The starting design was a helical minibinder of 80 residues, modelled against Peptidase E from Oceanotoga. Its first two helices lay against a helical stretch of the target, while its fourth reached a neighboring patch of strands and loops. All structures and outcomes here were computed, and no measurement of binding supports them.

Target sequence, possibly one domain of the protein: MKNIISIKHNKLEDSSNIMNIHKYIVESTEKLKPRVSYISAASYDSFKEIEEFYKIYSEILGCSIIPITLTNKEYDFEELENIIYNSDILFLGDGDILLLYNYLISNGMDIILKNAYLKGIKIVGIGAGSSILYKNILIKNRSSAPIKINGLNFLDICINNLDSEDLKDDLLKLIIRQNLRCLHLRNESALEWIDNKINKIISSSKKKSYMIERDTNNNIQYTELI

Starting binder sequence: MELRRRREMLRYLARRRLSPEEKRLAAAYVILVDNRRYDEDDPLDDEEEEAAARELAESFGIPFDERLYRRLREFDRRRL

Folding the sequences together gives this model.
């Protein structure tokens, strides 16, 4: 069973909603002491980010954590395979998506992550670590219309990283021009994917998440996610 | 899968010691090349492609490095 949990948030822990998501992730393994591999490359292996992850996943949630510090240590490919294939959870942290992309690809982690996914290891991402799992990612351009970048394509859909109020006309034009199916997730929520299908939205927010796509008449349609 | 070409480009560069900014730029270029393969309704000449690479770097707040960009472009044009 292929499993991805995609977290829409920019901090590891700052609310009970986010803590409930982490608790759900850990409980979903059905193990007393899950093994968690934490990839912190997006934060450039920030000590503060790694320490906070330990506080949440080890001290509070009782997991066994193995940090994978791709910016600080040179790993053999077989070493990475052994660490990751023995994990219950593979967690991709937030930060700079370009650094994350580079460190994953240059270390062959895209191959290892794909094999882990096919083996049914739970893959979890937050912020950049979430967005990179999608086929396409819409990002804000500082001075132009939003641009589309390609992710690792574990999830065959586009993810919107733009605020709902920013660049609406340009965003919709891009979706129509390129015929994109694009997810917009509410903050402080997580989307659980099982076998490439949305299984559950984990949130206590009243805000809605939806799919944005063009119809056969080139009009934008919004579909609420269940 | 389109990841094969991207992996080869980044692994080629990994044998060099690159700064974090250079790594961000290399990733941005790989992403640009990948987008070009899917959006060929309006293909870019060399000058237009370089301008697009500069714009993408600017979107991420990265100083554009012409030498690194041109090395990536040369690698991309080589057939493996």
């Amino acid at each position: 069973m292929k499993n991805i949990i995609s977290i829409k948030h920019n901090k590891l822990e700052d609310s009970s909603n986010i803590m409930n998501i982490h608790k759900y992730i850990v409980e979903s393994t059905e193990k007393l002491k899950p093994r968690v591999s934490y990839i912190s490359a997006a934060s450039y292996d920030s000590f503060k980010e790694i320490e906070e992850f330990y506080k949440i996943y080890s001290e509070i949630l009782g997991c066994s954590i193995i940090p994978i510090t791709l910016t600080n240590k040179e790993y053999d490919f077989e070493e990475l395979e052994n660490i990751i294939y023995n994990s219950d959870i593979l967690f991709l942290g937030d930060g700079d998506i370009l650094l994350l992309y580079n460190y994953l690809i240059s270390n062959g982690m895209d191959i290892i992550l794909k094999n882990a996914y096919l083996k049914g290891i739970k893959i979890v991402g937050i912020g950049a670590g979430s967005s990179i799992l999608y086929k396409n990612i819409l990002i804000k351009n500082r001075s132009s219309a939003p641009i589309k970048i390609n992710g690792l394509n574990f999830l065959d859909i586009c993810i919107n990283n733009l605020d709902s109020e920013d660049l609406k006309d340009d965003l919709l034009k891009l979706i129509i021009r390129q015929n994109l199916r694009c997810l917009h997730l509410r903050n402080e929520s997580a989307l659980e994917w099982i076998d490439n299908k949305i299984n559950k939205i984990i949130s206590s927010s009243k805000k809605k998440s939806y799919m944005i796509e063009r119809d056969t008449n080139n009009n934008i349609q919004y579909t609420e996610l269940i | 899968m389109e990841l094969r070409r991207r992996r080869e480009m980044l692994r080629y560069l990994a044998r060099r010691r690159l700064s974090p900014e250079e790594k961000r730029l290399a990733a941005a270029y790989v992403i640009l090349v990948d987008n070009r393969r899917y959006d060929e309704d309006d293909p870019l000449d060399d000058e237009e492609e370089e301008a697009a690479a500069r714009e993408l770097a600017e979107s991420f707040g990265i100083p554009f490095d012409e030498r690194l960009y041109r090395r990536l472009r040369e690698f991309d044009r080589r057939r493996l």

In the binder's first helix, Arg7 formed a salt bridge with the target's Asp110, and Leu10 rested against target residues Tyr101, Asn102, Ile105 and Ser106. In the second, Arg24 paired with the target's Asp96 and lay along its Leu98 and Leu99. From the fourth, Leu56 and Phe60 covered a hydrophobic surface that included the target's Leu98, Ile139, Ile147 and Ile149. Every mutation was made in the binder, on the best design so far, and each variant was compared with that design.

When the binder took on leucine 3 to proline and arginine 11 to isoleucine, its predicted engagement with the target was impaired. Leu3, in a loop before the first helix, had only grazed the target, while Arg11 had rested on the target's Ser106. The variant had no reliable pose, so neither change could be singled out, and the starting design was retained.

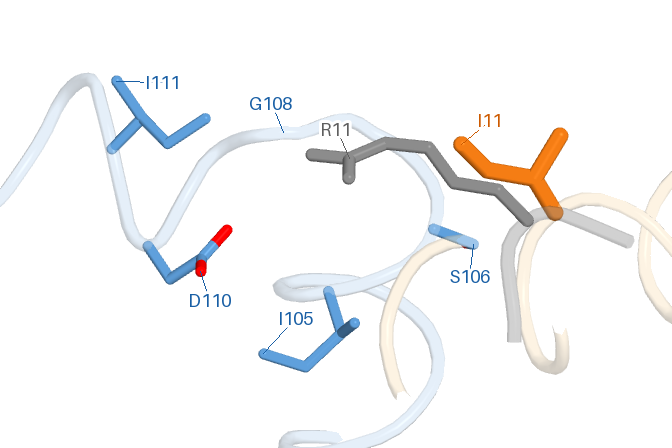
Arginine 11 to isoleucine beside target Ile105, Ser106 and Asp110, with the old side chain gray, the new one orange and target residues blue. The close-ups each come from a single predicted structure, whose polar contacts are dashed; the text goes by what most predictions agree on, which may be fewer bonds.

The variant with leucine 10 to glycine and asparagine 35 to tryptophan showed a large loss of predicted affinity. Glycine removed the side chain that had lain against the target helix, and it also tends to destabilize helices. Tryptophan put a bulky ring in a loop where Asn35 had hydrogen-bonded to the backbone of the target's Lys148. Either could explain why no dependable placement emerged, and both were dropped.

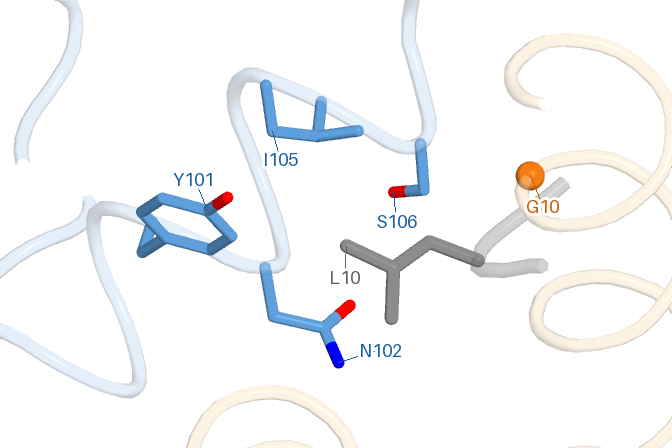
Leucine 10 to glycine, laid onto the earlier design's pose, with target Tyr101, Asn102, Ile105 and Ser106.

Introducing arginine 24 to histidine and glycine 61 to tyrosine gave much looser binding in the prediction. Histidine is shorter than arginine and mostly uncharged, so it probably could not maintain the salt bridge to the target's Asp96. Gly61, in a loop, had scarcely met the target's Arg142. With the pose uncertain, their effects could not be separated, and the pair was discarded.

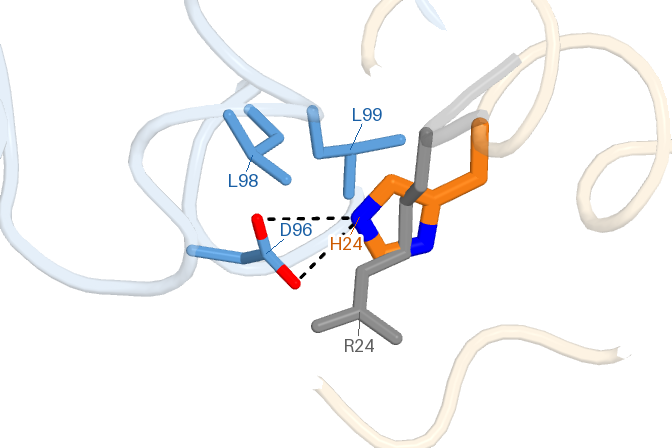
Arginine 24 to histidine, with target Asp96, Leu98 and Leu99.

The effect of arginine 7 to glutamate and lysine 23 to glutamate on predicted binding was strongly detrimental. Arg7 had paired with the target's Asp110, and Lys23, in the second helix, had leaned on the target's Asn102 and Tyr103. The model could not place this variant with confidence. Repulsion between Glu7 and Asp110 was a plausible cause, though untested alone, and neither charge reversal was kept.

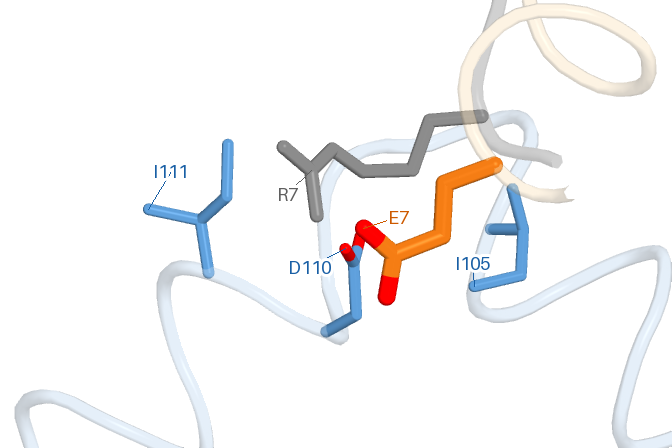
Arginine 7 to glutamate, with target Ile105, Asp110 and Ile111.

With asparagine 35 to aspartate, the binder's engagement with the target was predicted to be enhanced. This loop residue exchanged its hydrogen bond to the backbone of the target's Lys148 for one to Asn150, and the binder's Ile31 replaced Val30 against the target's Tyr101. Aspartate is about the size of asparagine, but its side chain only accepts hydrogen bonds, which may have favored the new partner. This variant became the best design so far.

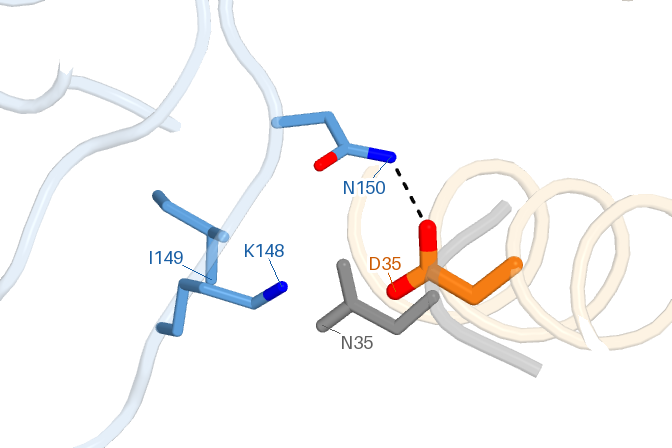
Asparagine 35 to aspartate, with target Lys148, Ile149 and Asn150.

Combining leucine 10 to glutamine with lysine 23 to arginine brought a steep fall in predicted affinity. Leu10 had been nestled against the target's Tyr101, Asn102 and Ile105, where a polar amide might fit less well. Arginine preserved the charge at position 23 but added bulk beside the target's Asn102 and Tyr103. No trustworthy pose remained to distinguish these explanations, and both mutations were set aside.

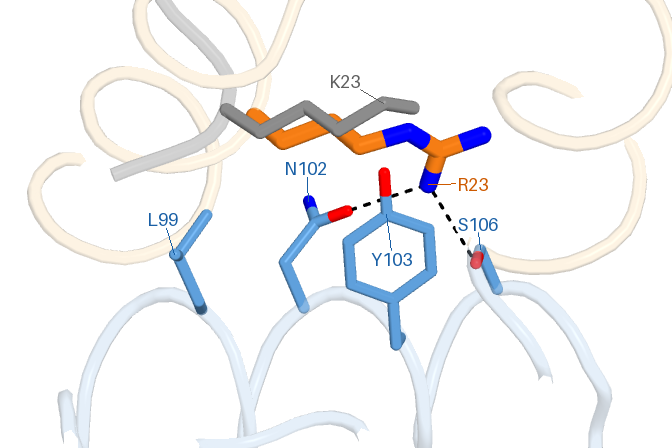
Lysine 23 to arginine, with target Leu99, Asn102, Tyr103 and Ser106.

On introducing arginine 11 to lysine and arginine 24 to asparagine, the modelled binding became far looser. Arg11 had by then formed a hydrogen bond to the backbone of the target's Ser106. Asparagine lacked both the reach and the charge with which Arg24 engaged the target's Asp96, making it the likelier culprit, although the unresolved pose could not confirm this. Both arginines stayed.

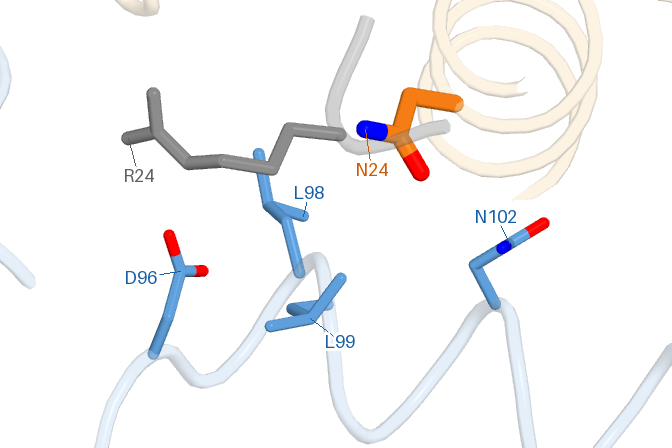
Arginine 24 to asparagine, with target Asp96, Leu98, Leu99 and Asn102.

Alanine 26 to isoleucine had a markedly detrimental effect on predicted binding. Both residues, in the second helix, merely brushed the target's Asn102. Elsewhere, the binder's Val30 returned to the target's Tyr101, and its Ser59 bonded to the target's Asn141 through the backbone instead of the side chain. These small shifts did not explain so large a loss. Alanine was retained.

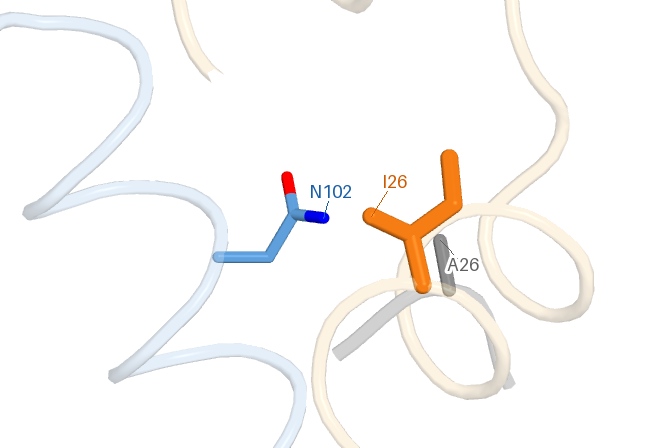
Alanine 26 to isoleucine, with target Asn102.

Once the binder carried serine 59 to phenylalanine, its predicted engagement was severely impaired. Ser59, in the fourth helix, had hydrogen-bonded to the target's Asn141. The variant found no convincing pose, perhaps because an aromatic ring needed more room than this spot beside the target loop offered. The mutation was dropped.

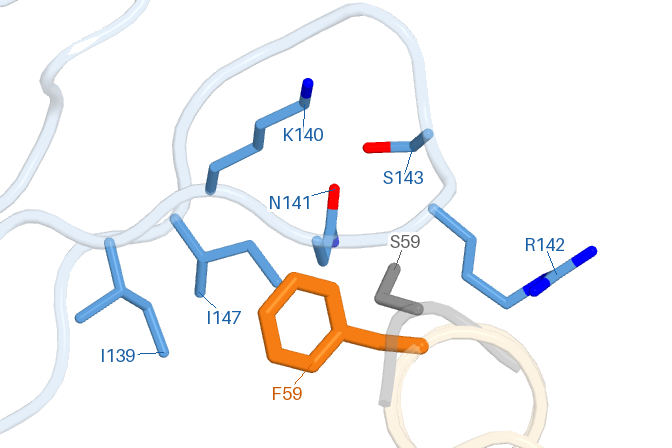
Serine 59 to phenylalanine, laid onto the earlier design's pose, with target Ile139, Lys140, Asn141, Arg142 and Ile147.

The variant bearing alanine 27 to tyrosine and glutamate 58 to serine showed a large predicted affinity loss. Ala27 had sat directly against the target's Leu98 and Tyr101, whereas Glu58, in the fourth helix, had only skimmed its Arg142. Crowding by tyrosine seemed the more likely cause, but the pose was too uncertain to show it. Neither change went forward.

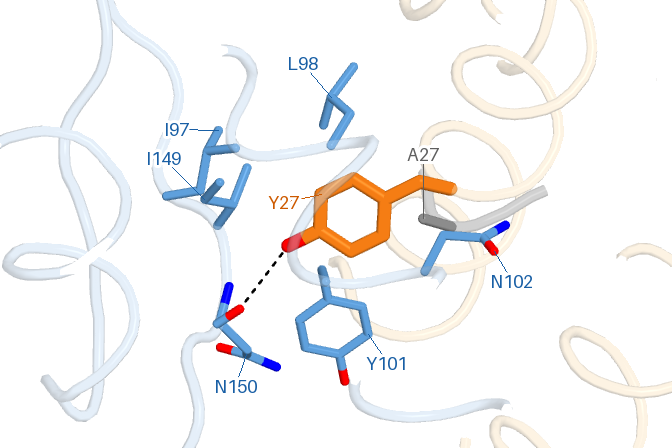
Alanine 27 to tyrosine, with target Leu98, Tyr101, Asn102 and Ile149.

Introducing proline 20 to isoleucine and serine 59 to alanine gave tighter predicted binding. In the second helix, Ile20 kept proline's contact with the target's Tyr44 and extended it to Leu99, a natural partner for a hydrophobic side chain. Ala59 lost the hydrogen bond to the target's Asn141, but the binder's Glu55 supplied one and also settled against the target's Ile147. The binder's Lys23 no longer packed against Asn102. The serine hydroxyl thus appeared dispensable, though the gain could not be assigned to either mutation. Both were carried forward.

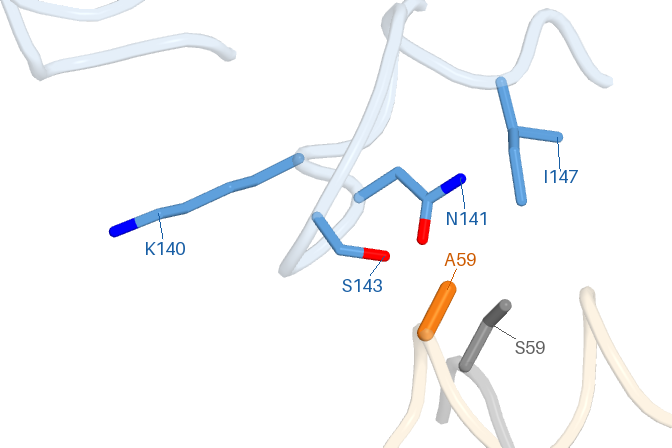
Serine 59 to alanine, with target Lys140, Asn141 and Ile147.

The effect of glutamate 2 to isoleucine and lysine 23 to isoleucine on predicted binding was favorable. Glu2, in the opening loop, had made no lasting contact, whereas Ile2 reached the target's Ile105. Ile23 gave up lysine's hydrogen bond to the target's Tyr103 but packed against Leu99, Asn102 and Tyr103, keeping its backbone bond to Asn102. The binder's Arg7 gained a hydrogen bond to the backbone of Ile105, while its Arg6 and Asp34 lost theirs to the target's Tyr101 and Asn150, and Arg11 packed less closely on Ser106. The added hydrophobic contact probably outweighed these losses, and the pair joined the best design so far.

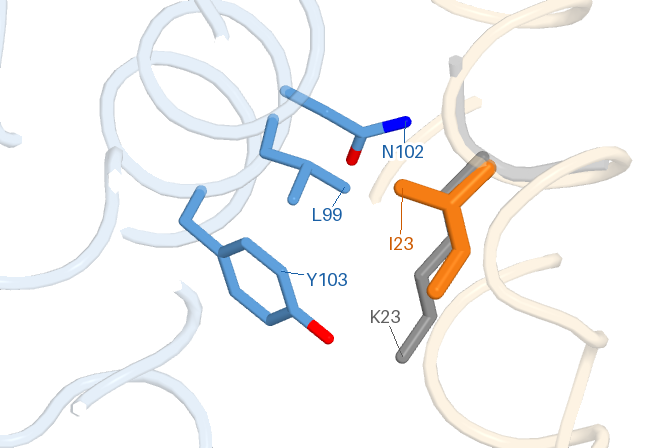
Lysine 23 to isoleucine, with target Leu99, Asn102 and Tyr103.

When the binder took on arginine 24 to lysine and leucine 56 to alanine, its predicted engagement was greatly impaired. Lys24 preserved both the salt bridge to the target's Asp96 and the packing on Leu98 and Leu99. Ala56, however, lost contact with the target's Ile147, and the neighboring Glu55 let go of Ile147 and Asn141. Arg7 also lost its bond to the backbone of Ile105, while Arg11 and Ile31 gained some packing. The pattern pointed toward the shortened side chain at position 56, without clearing lysine. Both mutations were rejected.

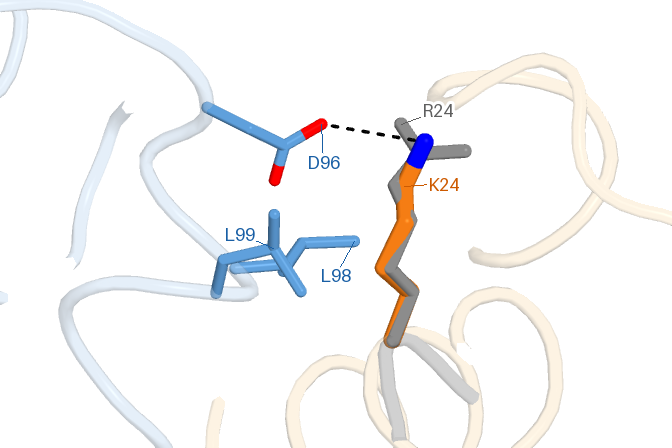
Arginine 24 to lysine, with target Asp96, Leu98 and Leu99.

The variant with alanine 14 to serine and glutamate 58 to arginine showed a gain in predicted affinity. Ser14, in the first helix, came just within reach of the target's Ser106. Glu58 had by this stage formed a salt bridge with the target's Arg142, and Arg58 replaced it with a hydrogen bond from its own backbone. The binder's Ile23 and Ala27 shed contacts around the target's Asn102 and Tyr103, and its Arg37 moved close to the like-charged Lys148. These contacts offered no clear reason for the gain. Both mutations were kept.

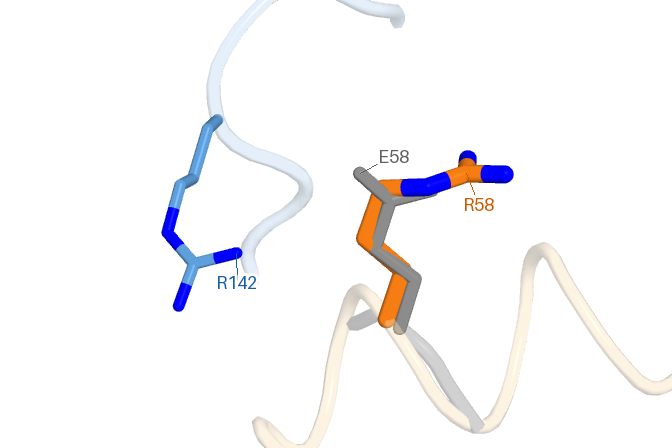
Glutamate 58 to arginine, with target Arg142.

Introducing leucine 10 to valine and aspartate 34 to asparagine made the modelled binding much looser. Val10 still touched the target's Ile105 and Ser106, and Asn34, like aspartate, only grazed its Asn150. Elsewhere, the binder's Arg7 lost its bond to the backbone of Ile105, Val30 left Tyr101, and Arg37 moved away from Lys148. Valine is shorter than leucine and less suited to helices, so it may have unsettled the first helix, but the contacts explained the loss only in part. Neither change was kept.

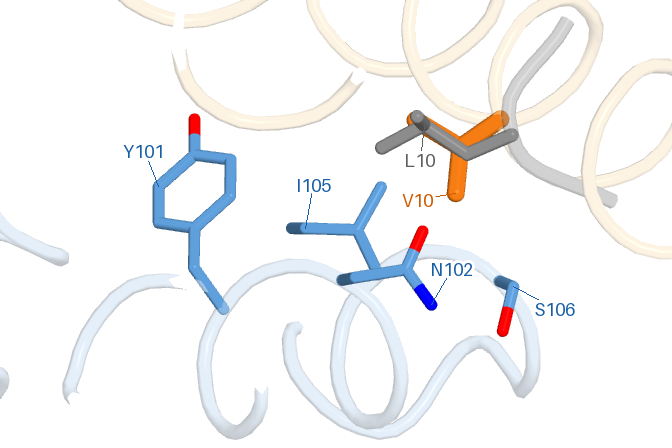
Leucine 10 to valine, with target Tyr101, Asn102, Ile105 and Ser106.

The best design overall carried Ile2, Ser14, Ile20, Ile23, Asp35, Arg58 and Ala59. It had a confidently modelled interface and was predicted to bind far better than the starting design.

Final binder sequence: MILRRRREMLRYLSRRRLSIEEIRLAAAYVILVDDRRYDEDDPLDDEEEEAAARELARAFGIPFDERLYRRLREFDRRRL

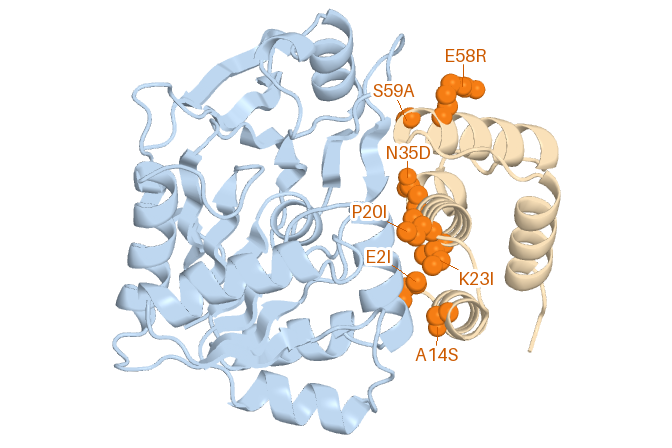
The final complex, with the target pale blue, the binder pale orange and the side chains that differ from the start as orange spheres.

For this target, the predictions favored broad hydrophobic coverage flanked by salt bridges. Binder Ile2 and Leu10 covered the target's Ile105, Ile20 and Ile23 met Leu99, Val30 and Ile31 met Tyr101, and Leu56 and Phe60 covered Ile147, Ile139 and Leu98. Long, positive side chains at binder positions 7 and 24, arginine in the best design, suited the target's Asp110 and Asp96. Small residues were favored at binder positions 26, 27 and 59, and aspartate at 35. The changes to avoid were added bulk at 26 or 59 and, on the less certain evidence of paired mutations, a large ring at 27, a smaller or polar residue at 10, a shorter one at 56, and loss of positive charge at 7 or 24.